Nanobody substitutions against an RNA-binding S4 domain-containing protein

The target is an RNA-binding S4 domain-containing protein from Candidatus Cloacimonadota.

Target sequence: MRLDLFLKKIRIVKTRAKSKTLCKRELVSLNDVKAKPGKNIKLGDIIRIDFGKRILVIEVTEIPPGNVLKPEASSYYNVIKDESVNII

Starting nanobody, numbered sequentially rather than by an antibody scheme: QVQLQESGGGLVQPGGSLRLSCAASGTIVGYNAMGWYRQAPGKERELVASIGILGIIKYAESVEGRFTISRDNVKNTLYLQMNSLKPEDTAMYYCRDWTTESWGQGTQVTVSS

Backbone model:
Amino acid sequence: MRLDLFLKKIRIVKTRAKSKTLCKRELVSLNDVKAKPGKNIKLGDIIRIDFGKRILVIEVTEIPPGNVLKPEASSYYNVIKDESVNII
Amino acid sequence: QVQLQESGGGLVQPGGSLRLSCAASGTIVGYNAMGWYRQAPGKERELVASIGILGIIKYAESVEGRFTISRDNVKNTLYLQMNSLKPEDTAMYYCRDWTTESWGQGTQVTVSS
């Protein structure tokens, strides 16, 4: 499954276009490497997303076979870090 | 200040074993998502093994069955037990802490006859 589609299906981002934009701006890393939106994700991959004022780091625990219902979305990943970025 | 210090690398013959250690300070290994990366010359850094906050362990396909990640909360240390080593395992091995976004300096593993 493509990275951009995965992030949309698990509801980390609302649209596939937003996923592509984050990747194009080098705000998404896959296993600590800046990731293109078409990169195929695998189980155990670590995805870091920089939303600007929020850093989200997840581990892929399952790849969706199809449509993902909103209550199911969090079952496909583990949250490693979810942090608001503050200027000190 | 978080610091990660790797040790246990070295030269070993094919089929041999090594245990890498990553001693942590400024953080508690048992609370963090951590892993081991490796980078061979001219190649991208690759994830070898990880242990998540809930203790879920993952391995790269190329090392599964041969490598074991573990941690010792008394010594505040992450380990990588590497068995049945192959020349393809030759790389600089790095400790990674995703929770604190920290890297170690690396320890060299060389598998050569």

All structures and changes in binding described here are computed predictions, and none has been checked by measurement.

If you make A33Y in the starting nanobody, predicted binding goes down. A33, in CDR1, packs against target I80, whereas the tyrosine mutant has no reliable docked position. The ring probably needs more room than this spot offers, and the starting design remains the reference.

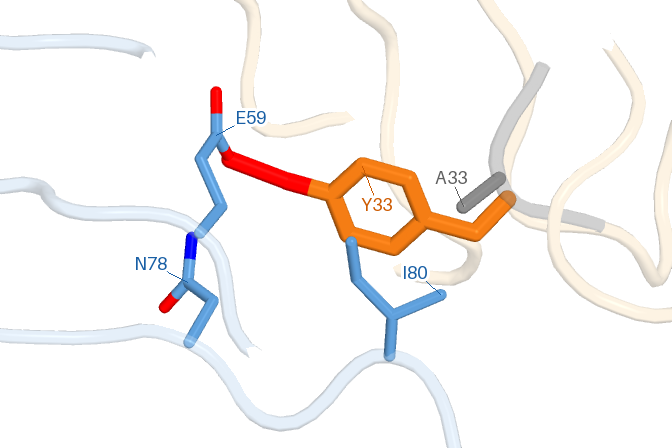
A33Y near target E59, N78 and I80, with the old side chain gray, the new one orange and target residues blue. In every panel, a dashed line is a polar contact in that particular model; only those that persist from model to model count as bonds in the text.

The computed verdict on W98Y is improved binding. In CDR3, W98 hydrogen-bonds to target D32 and lies against target I46. Tyrosine gives up the hydrogen bond but keeps the hydrophobic contact, so its smaller ring may simply fit better. This mutant becomes the reference.

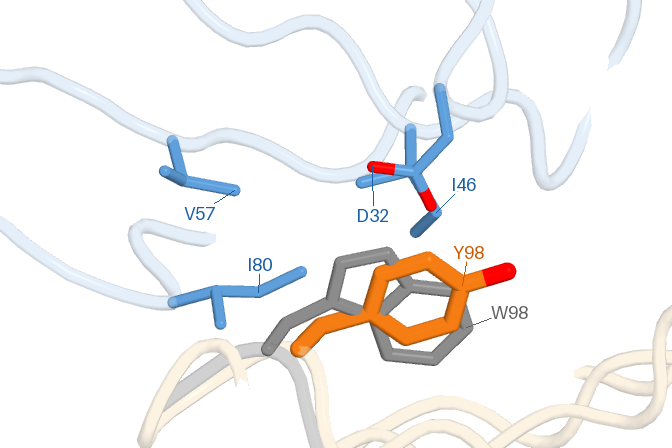
W98Y with target D32, I46, V57 and I80.

Should the binder carry E101D, its affinity is expected to fall. E101, in CDR3, forms salt bridges with target R48 and K81, which aspartate only grazes. The charge is the same, so the likely problem is a side chain one carbon too short. E101 stays.

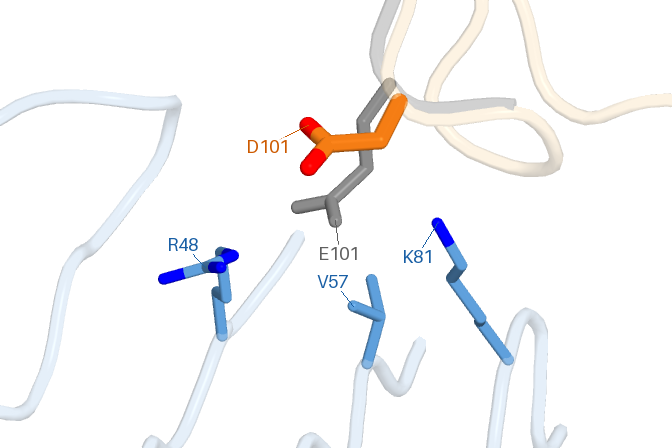
E101D with target R48, V57 and K81.

Modelled binding strength for the I56L and T99Q mutant is higher than for the reference. In CDR2, I56 rests on target T61, while leucine, branching farther from the backbone, rests on target G44. CDR3 position 99 only brushes target I80 and K81 with either side chain, and binder L54 loses its packing on target N78. These contacts do not show which substitution helps, and both are carried forward.

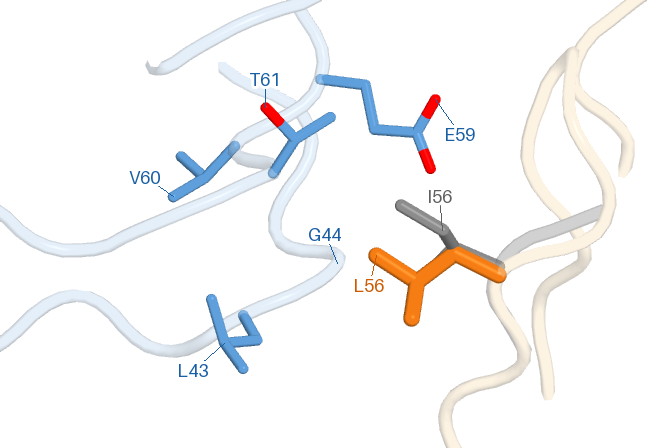
I56L with target L43, G44, E59, V60 and T61.

What L54Q with E101S produces is much weaker predicted binding. CDR2 position 54 is only marginally in contact with target N78, before and after. Serine at 101, short and uncharged, loses the salt bridges to target R48 and K81. That is the likelier cause given E101D, although the substitutions are not separated here. Neither is kept.

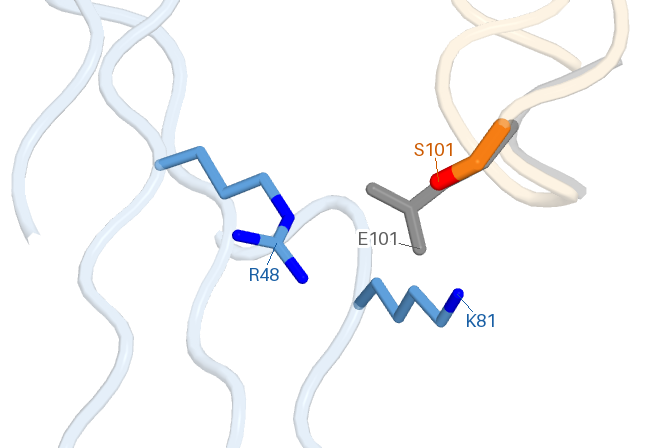
E101S with target R48 and K81.

If you make N32K and L54K together, predicted binding goes up. Position 32, in binder CDR1, has no lasting target contact as either residue, and K54 only skims target N78, as leucine does. Elsewhere, binder Q99 gains a backbone hydrogen bond to target K81. The lysines' own contacts do not explain the gain, which could reflect altered loop shape or charge. Both join the reference.

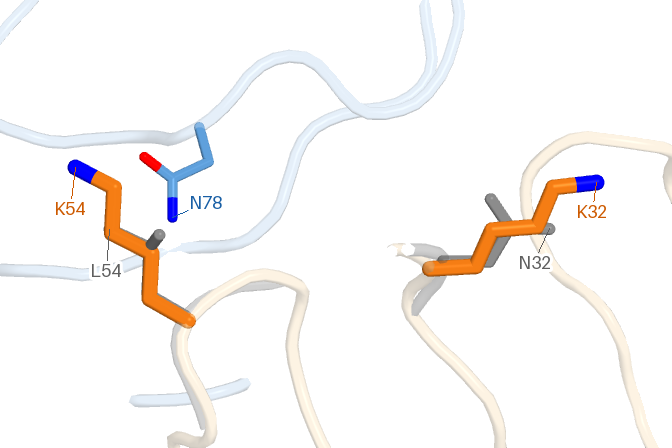
L54K and N32K, with target N78.

The computed verdict on A33I with Y98K is sharply reduced binding. In the reference, A33 packs on target I80 and Y98 on target I46 and I80; the mutant cannot be placed on the target with confidence. Extra bulk at 33 and a charge at 98 could each disturb this hydrophobic patch. Both are dropped.

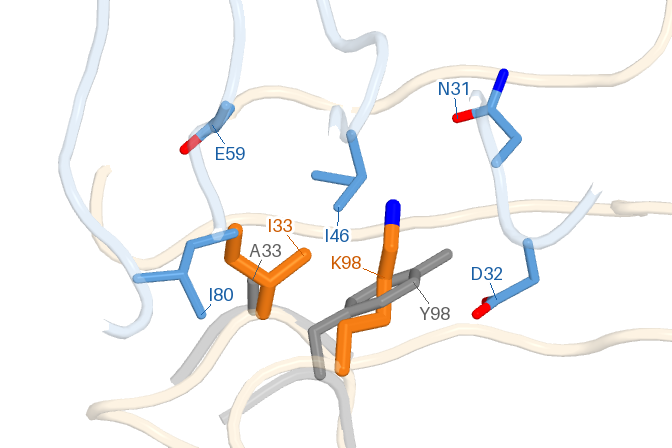
Y98K and A33I laid onto the reference pose, with target N31, D32, I46, E59 and I80.

Should the binder carry K54Q and Y98R, its affinity is expected to fall steeply. No dependable binding position emerges. K54 has only a glancing contact with target N78 to lose, so suspicion falls on replacing the ring that covers target I46 and I80 with a flexible, charged arginine. That remains an inference, and the reference is unchanged.

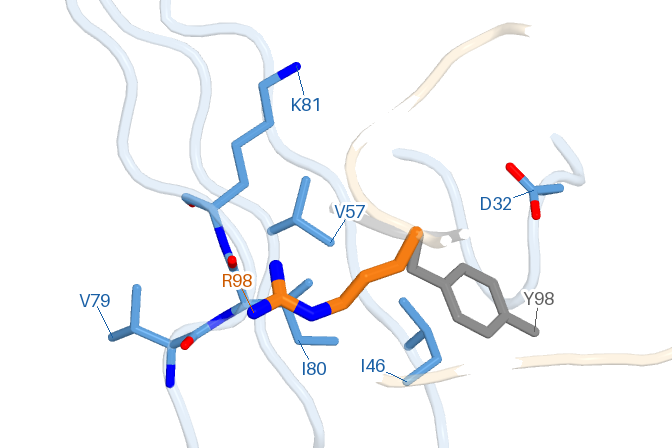
Y98R laid onto the reference pose, with target D32, I46, V57, V79, I80 and K81.

Modelled binding strength for the L56S and Y98W mutant is lower than for the reference. Serine trades the leucine's packing on target G44 for a hydrogen bond to target E59. Tryptophan keeps the contacts with target I46 and I80 and restores the hydrogen bond to target D32, while binder K58 gains contact with target L43. Added hydrogen bonds need not pay, perhaps because polar groups must shed water to form them. The result agrees with the earlier preference for tyrosine, though L56S may contribute. Neither is kept.

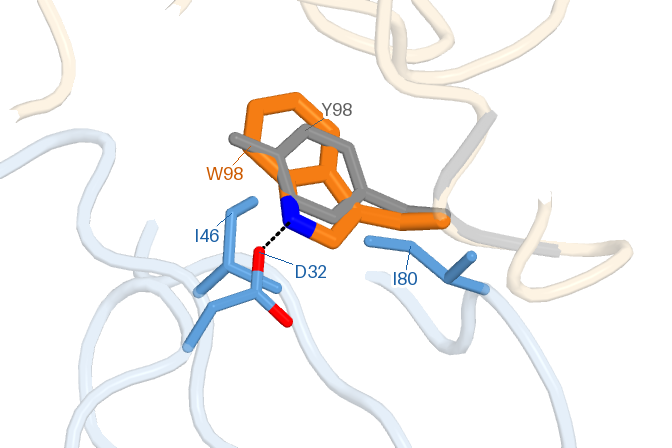
Y98W with target D32, I46 and I80.

What Y98L produces is far weaker predicted binding. Tyrosine's packing on target I46 and I80 gives way to a complex with no trustworthy arrangement. As the only substitution here, it suggests that hydrophobicity is not enough and that the ring's breadth or its hydroxyl matters. Y98 stays.

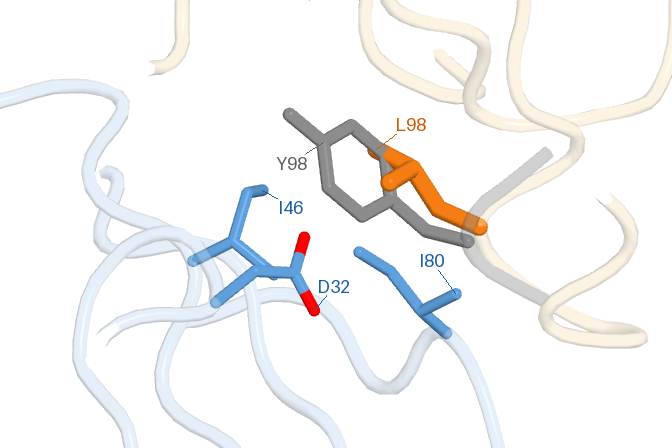
Y98L with target D32, I46 and I80.

If you make S50N, predicted binding goes up. In CDR2, S50 scarcely reaches target G44, whereas the longer asparagine hydrogen-bonds to its backbone. Glycine has no side chain to shield that backbone, which plausibly makes it a good partner for an amide. Binder K58 also gains packing on target D45. This mutant becomes the reference.

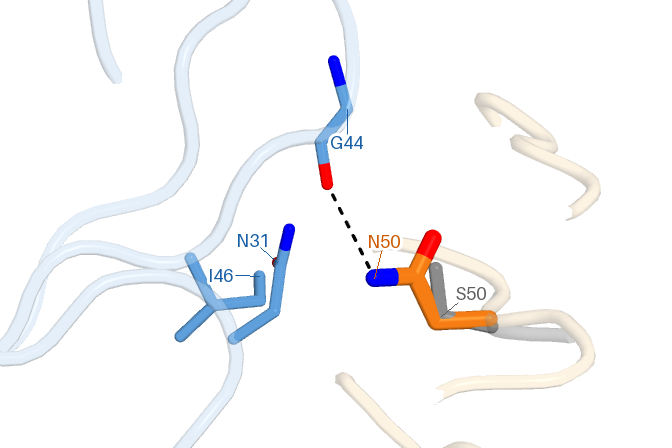
S50N with target N31, G44 and I46.

The computed verdict on N50T is reduced binding. Threonine loses the hydrogen bond to target G44, and binder L56 and K58 lose their packing on target L43 and D45, respectively. Like serine, it seems too short to make a bond that may also steady the rest of CDR2. N50 is retained.

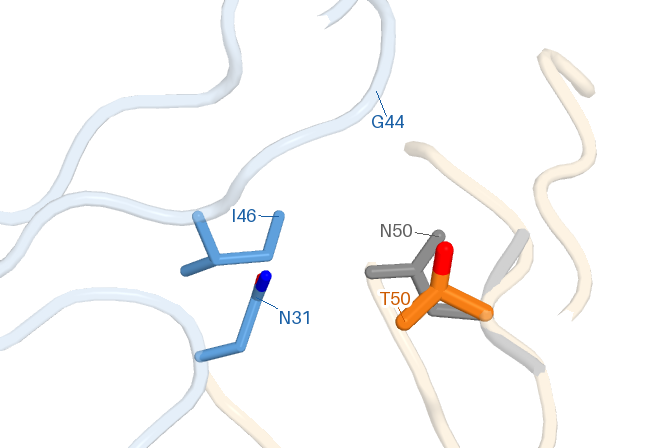
N50T with target N31, G44 and I46.

Should the binder carry I53V and Y98V, its affinity is expected to drop greatly. In the reference, CDR2 residue I53 makes a backbone hydrogen bond to target E59 and packs on target N78, while Y98 covers target I46 and I80. The mutant has no convincing docked position. Valine at 98 could be enough to cause this, judging by Y98L, but I53V is not cleared. Both are discarded.

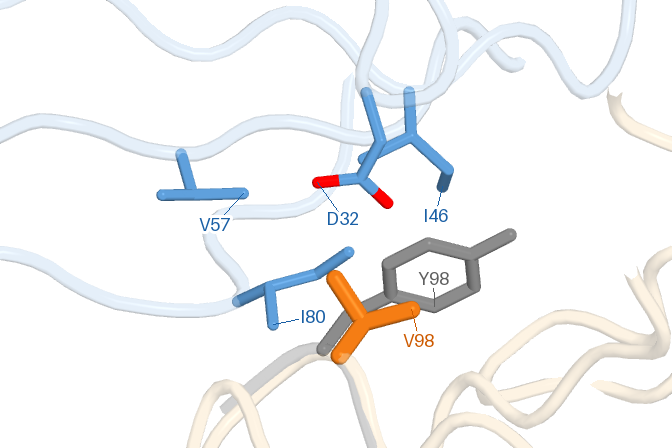
Y98V with target D32, I46, V57 and I80.

Modelled binding strength for the N50Q and G52Y mutant is far lower than for the reference, and its placement on the target is uncertain. Glutamine may overshoot the backbone of target G44, where asparagine makes its hydrogen bond. G52, in CDR2, lightly touches target E59 and may leave no space for a ring. Either could be responsible, and neither is kept.

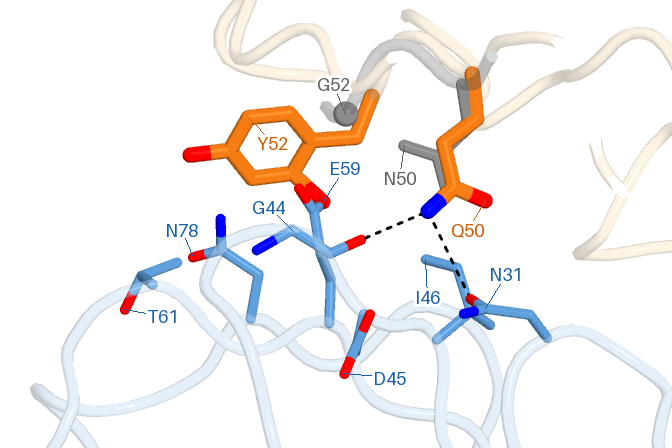
N50Q and G52Y with target N31, G44, D45, I46, E59, T61 and N78.

What G52A with I53V produces is much weaker predicted binding. Alanine now packs on target E59, but V53 loses both the backbone hydrogen bond to that residue and the packing on target N78. Binder Q99 also loses its backbone hydrogen bond to target K81. The added methyl may push the loop away, or valine may be too small to hold it in place. The reference stands.

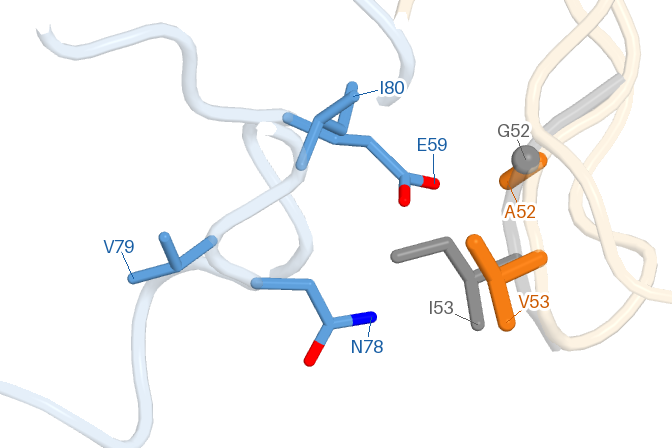
I53V and G52A with target E59, N78, V79 and I80.

If you make K54N and Y98F, predicted binding goes down sharply. Phenylalanine still packs on target I46 and I80, and N54 makes only faint contacts with target E59, T61 and N78. Binder L56 and K58 lose their packing on target L43 and D45. The missing hydroxyl or a shift in CDR2 might be responsible, but the contacts do not settle which. Neither substitution is kept.

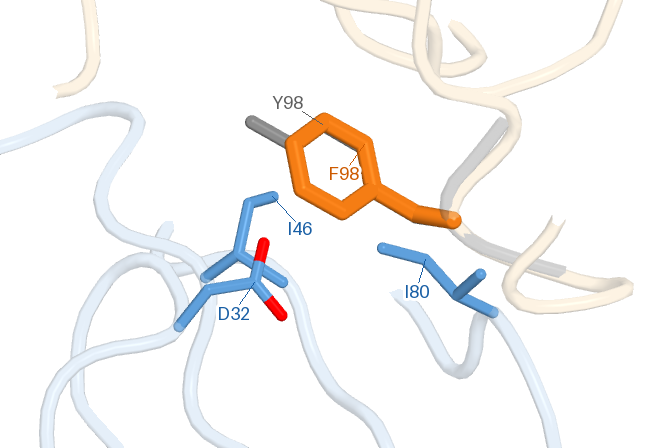
Y98F with target D32, I46 and I80.

The best design overall carries N32K, S50N, L54K, I56L, W98Y and T99Q. It is predicted to bind far better than the starting nanobody, with a confidently modelled interface.

Final sequence: QVQLQESGGGLVQPGGSLRLSCAASGTIVGYKAMGWYRQAPGKERELVANIGIKGLIKYAESVEGRFTISRDNVKNTLYLQMNSLKPEDTAMYYCRDYQTESWGQGTQVTVSS

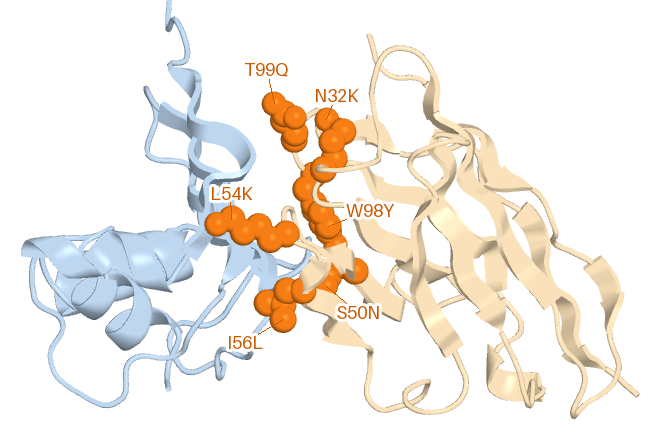
The final complex, with the target pale blue, the binder pale orange and side chains that differ from the start as orange spheres.

The predictions favor a binder that covers the hydrophobic strand residues I46 and I80 of the target with tyrosine at 98 and a small alanine at 33. Beside that patch, they favor glutamate at 101, long enough to pair with target R48 and K81. In CDR2 they favor asparagine at 50 to reach the backbone of target G44, and the G52 and I53 pair against target E59 and N78. L56 on target L43 and G44, and Q99 with its backbone bond to target K81, belong to the favored design, though neither is tested alone; the same holds for K32 and K54.

Several binder residues that are never varied also carry the modelled interface. K58 forms a salt bridge with target D45, and R96 with target D32. Framework residues Y37, L47 and W103 pack around the target's N31 and D32 loop, with Y37 adding hydrogen bonds.

The predictions argue against bulk at 33, shorter side chains at 101, and serine or threonine at 50. Every mutant that replaces Y98 or enlarges G52 also fares worse, although most of these include a second substitution. Close fit and the right reach appear to matter more on this target than simply adding hydrogen bonds.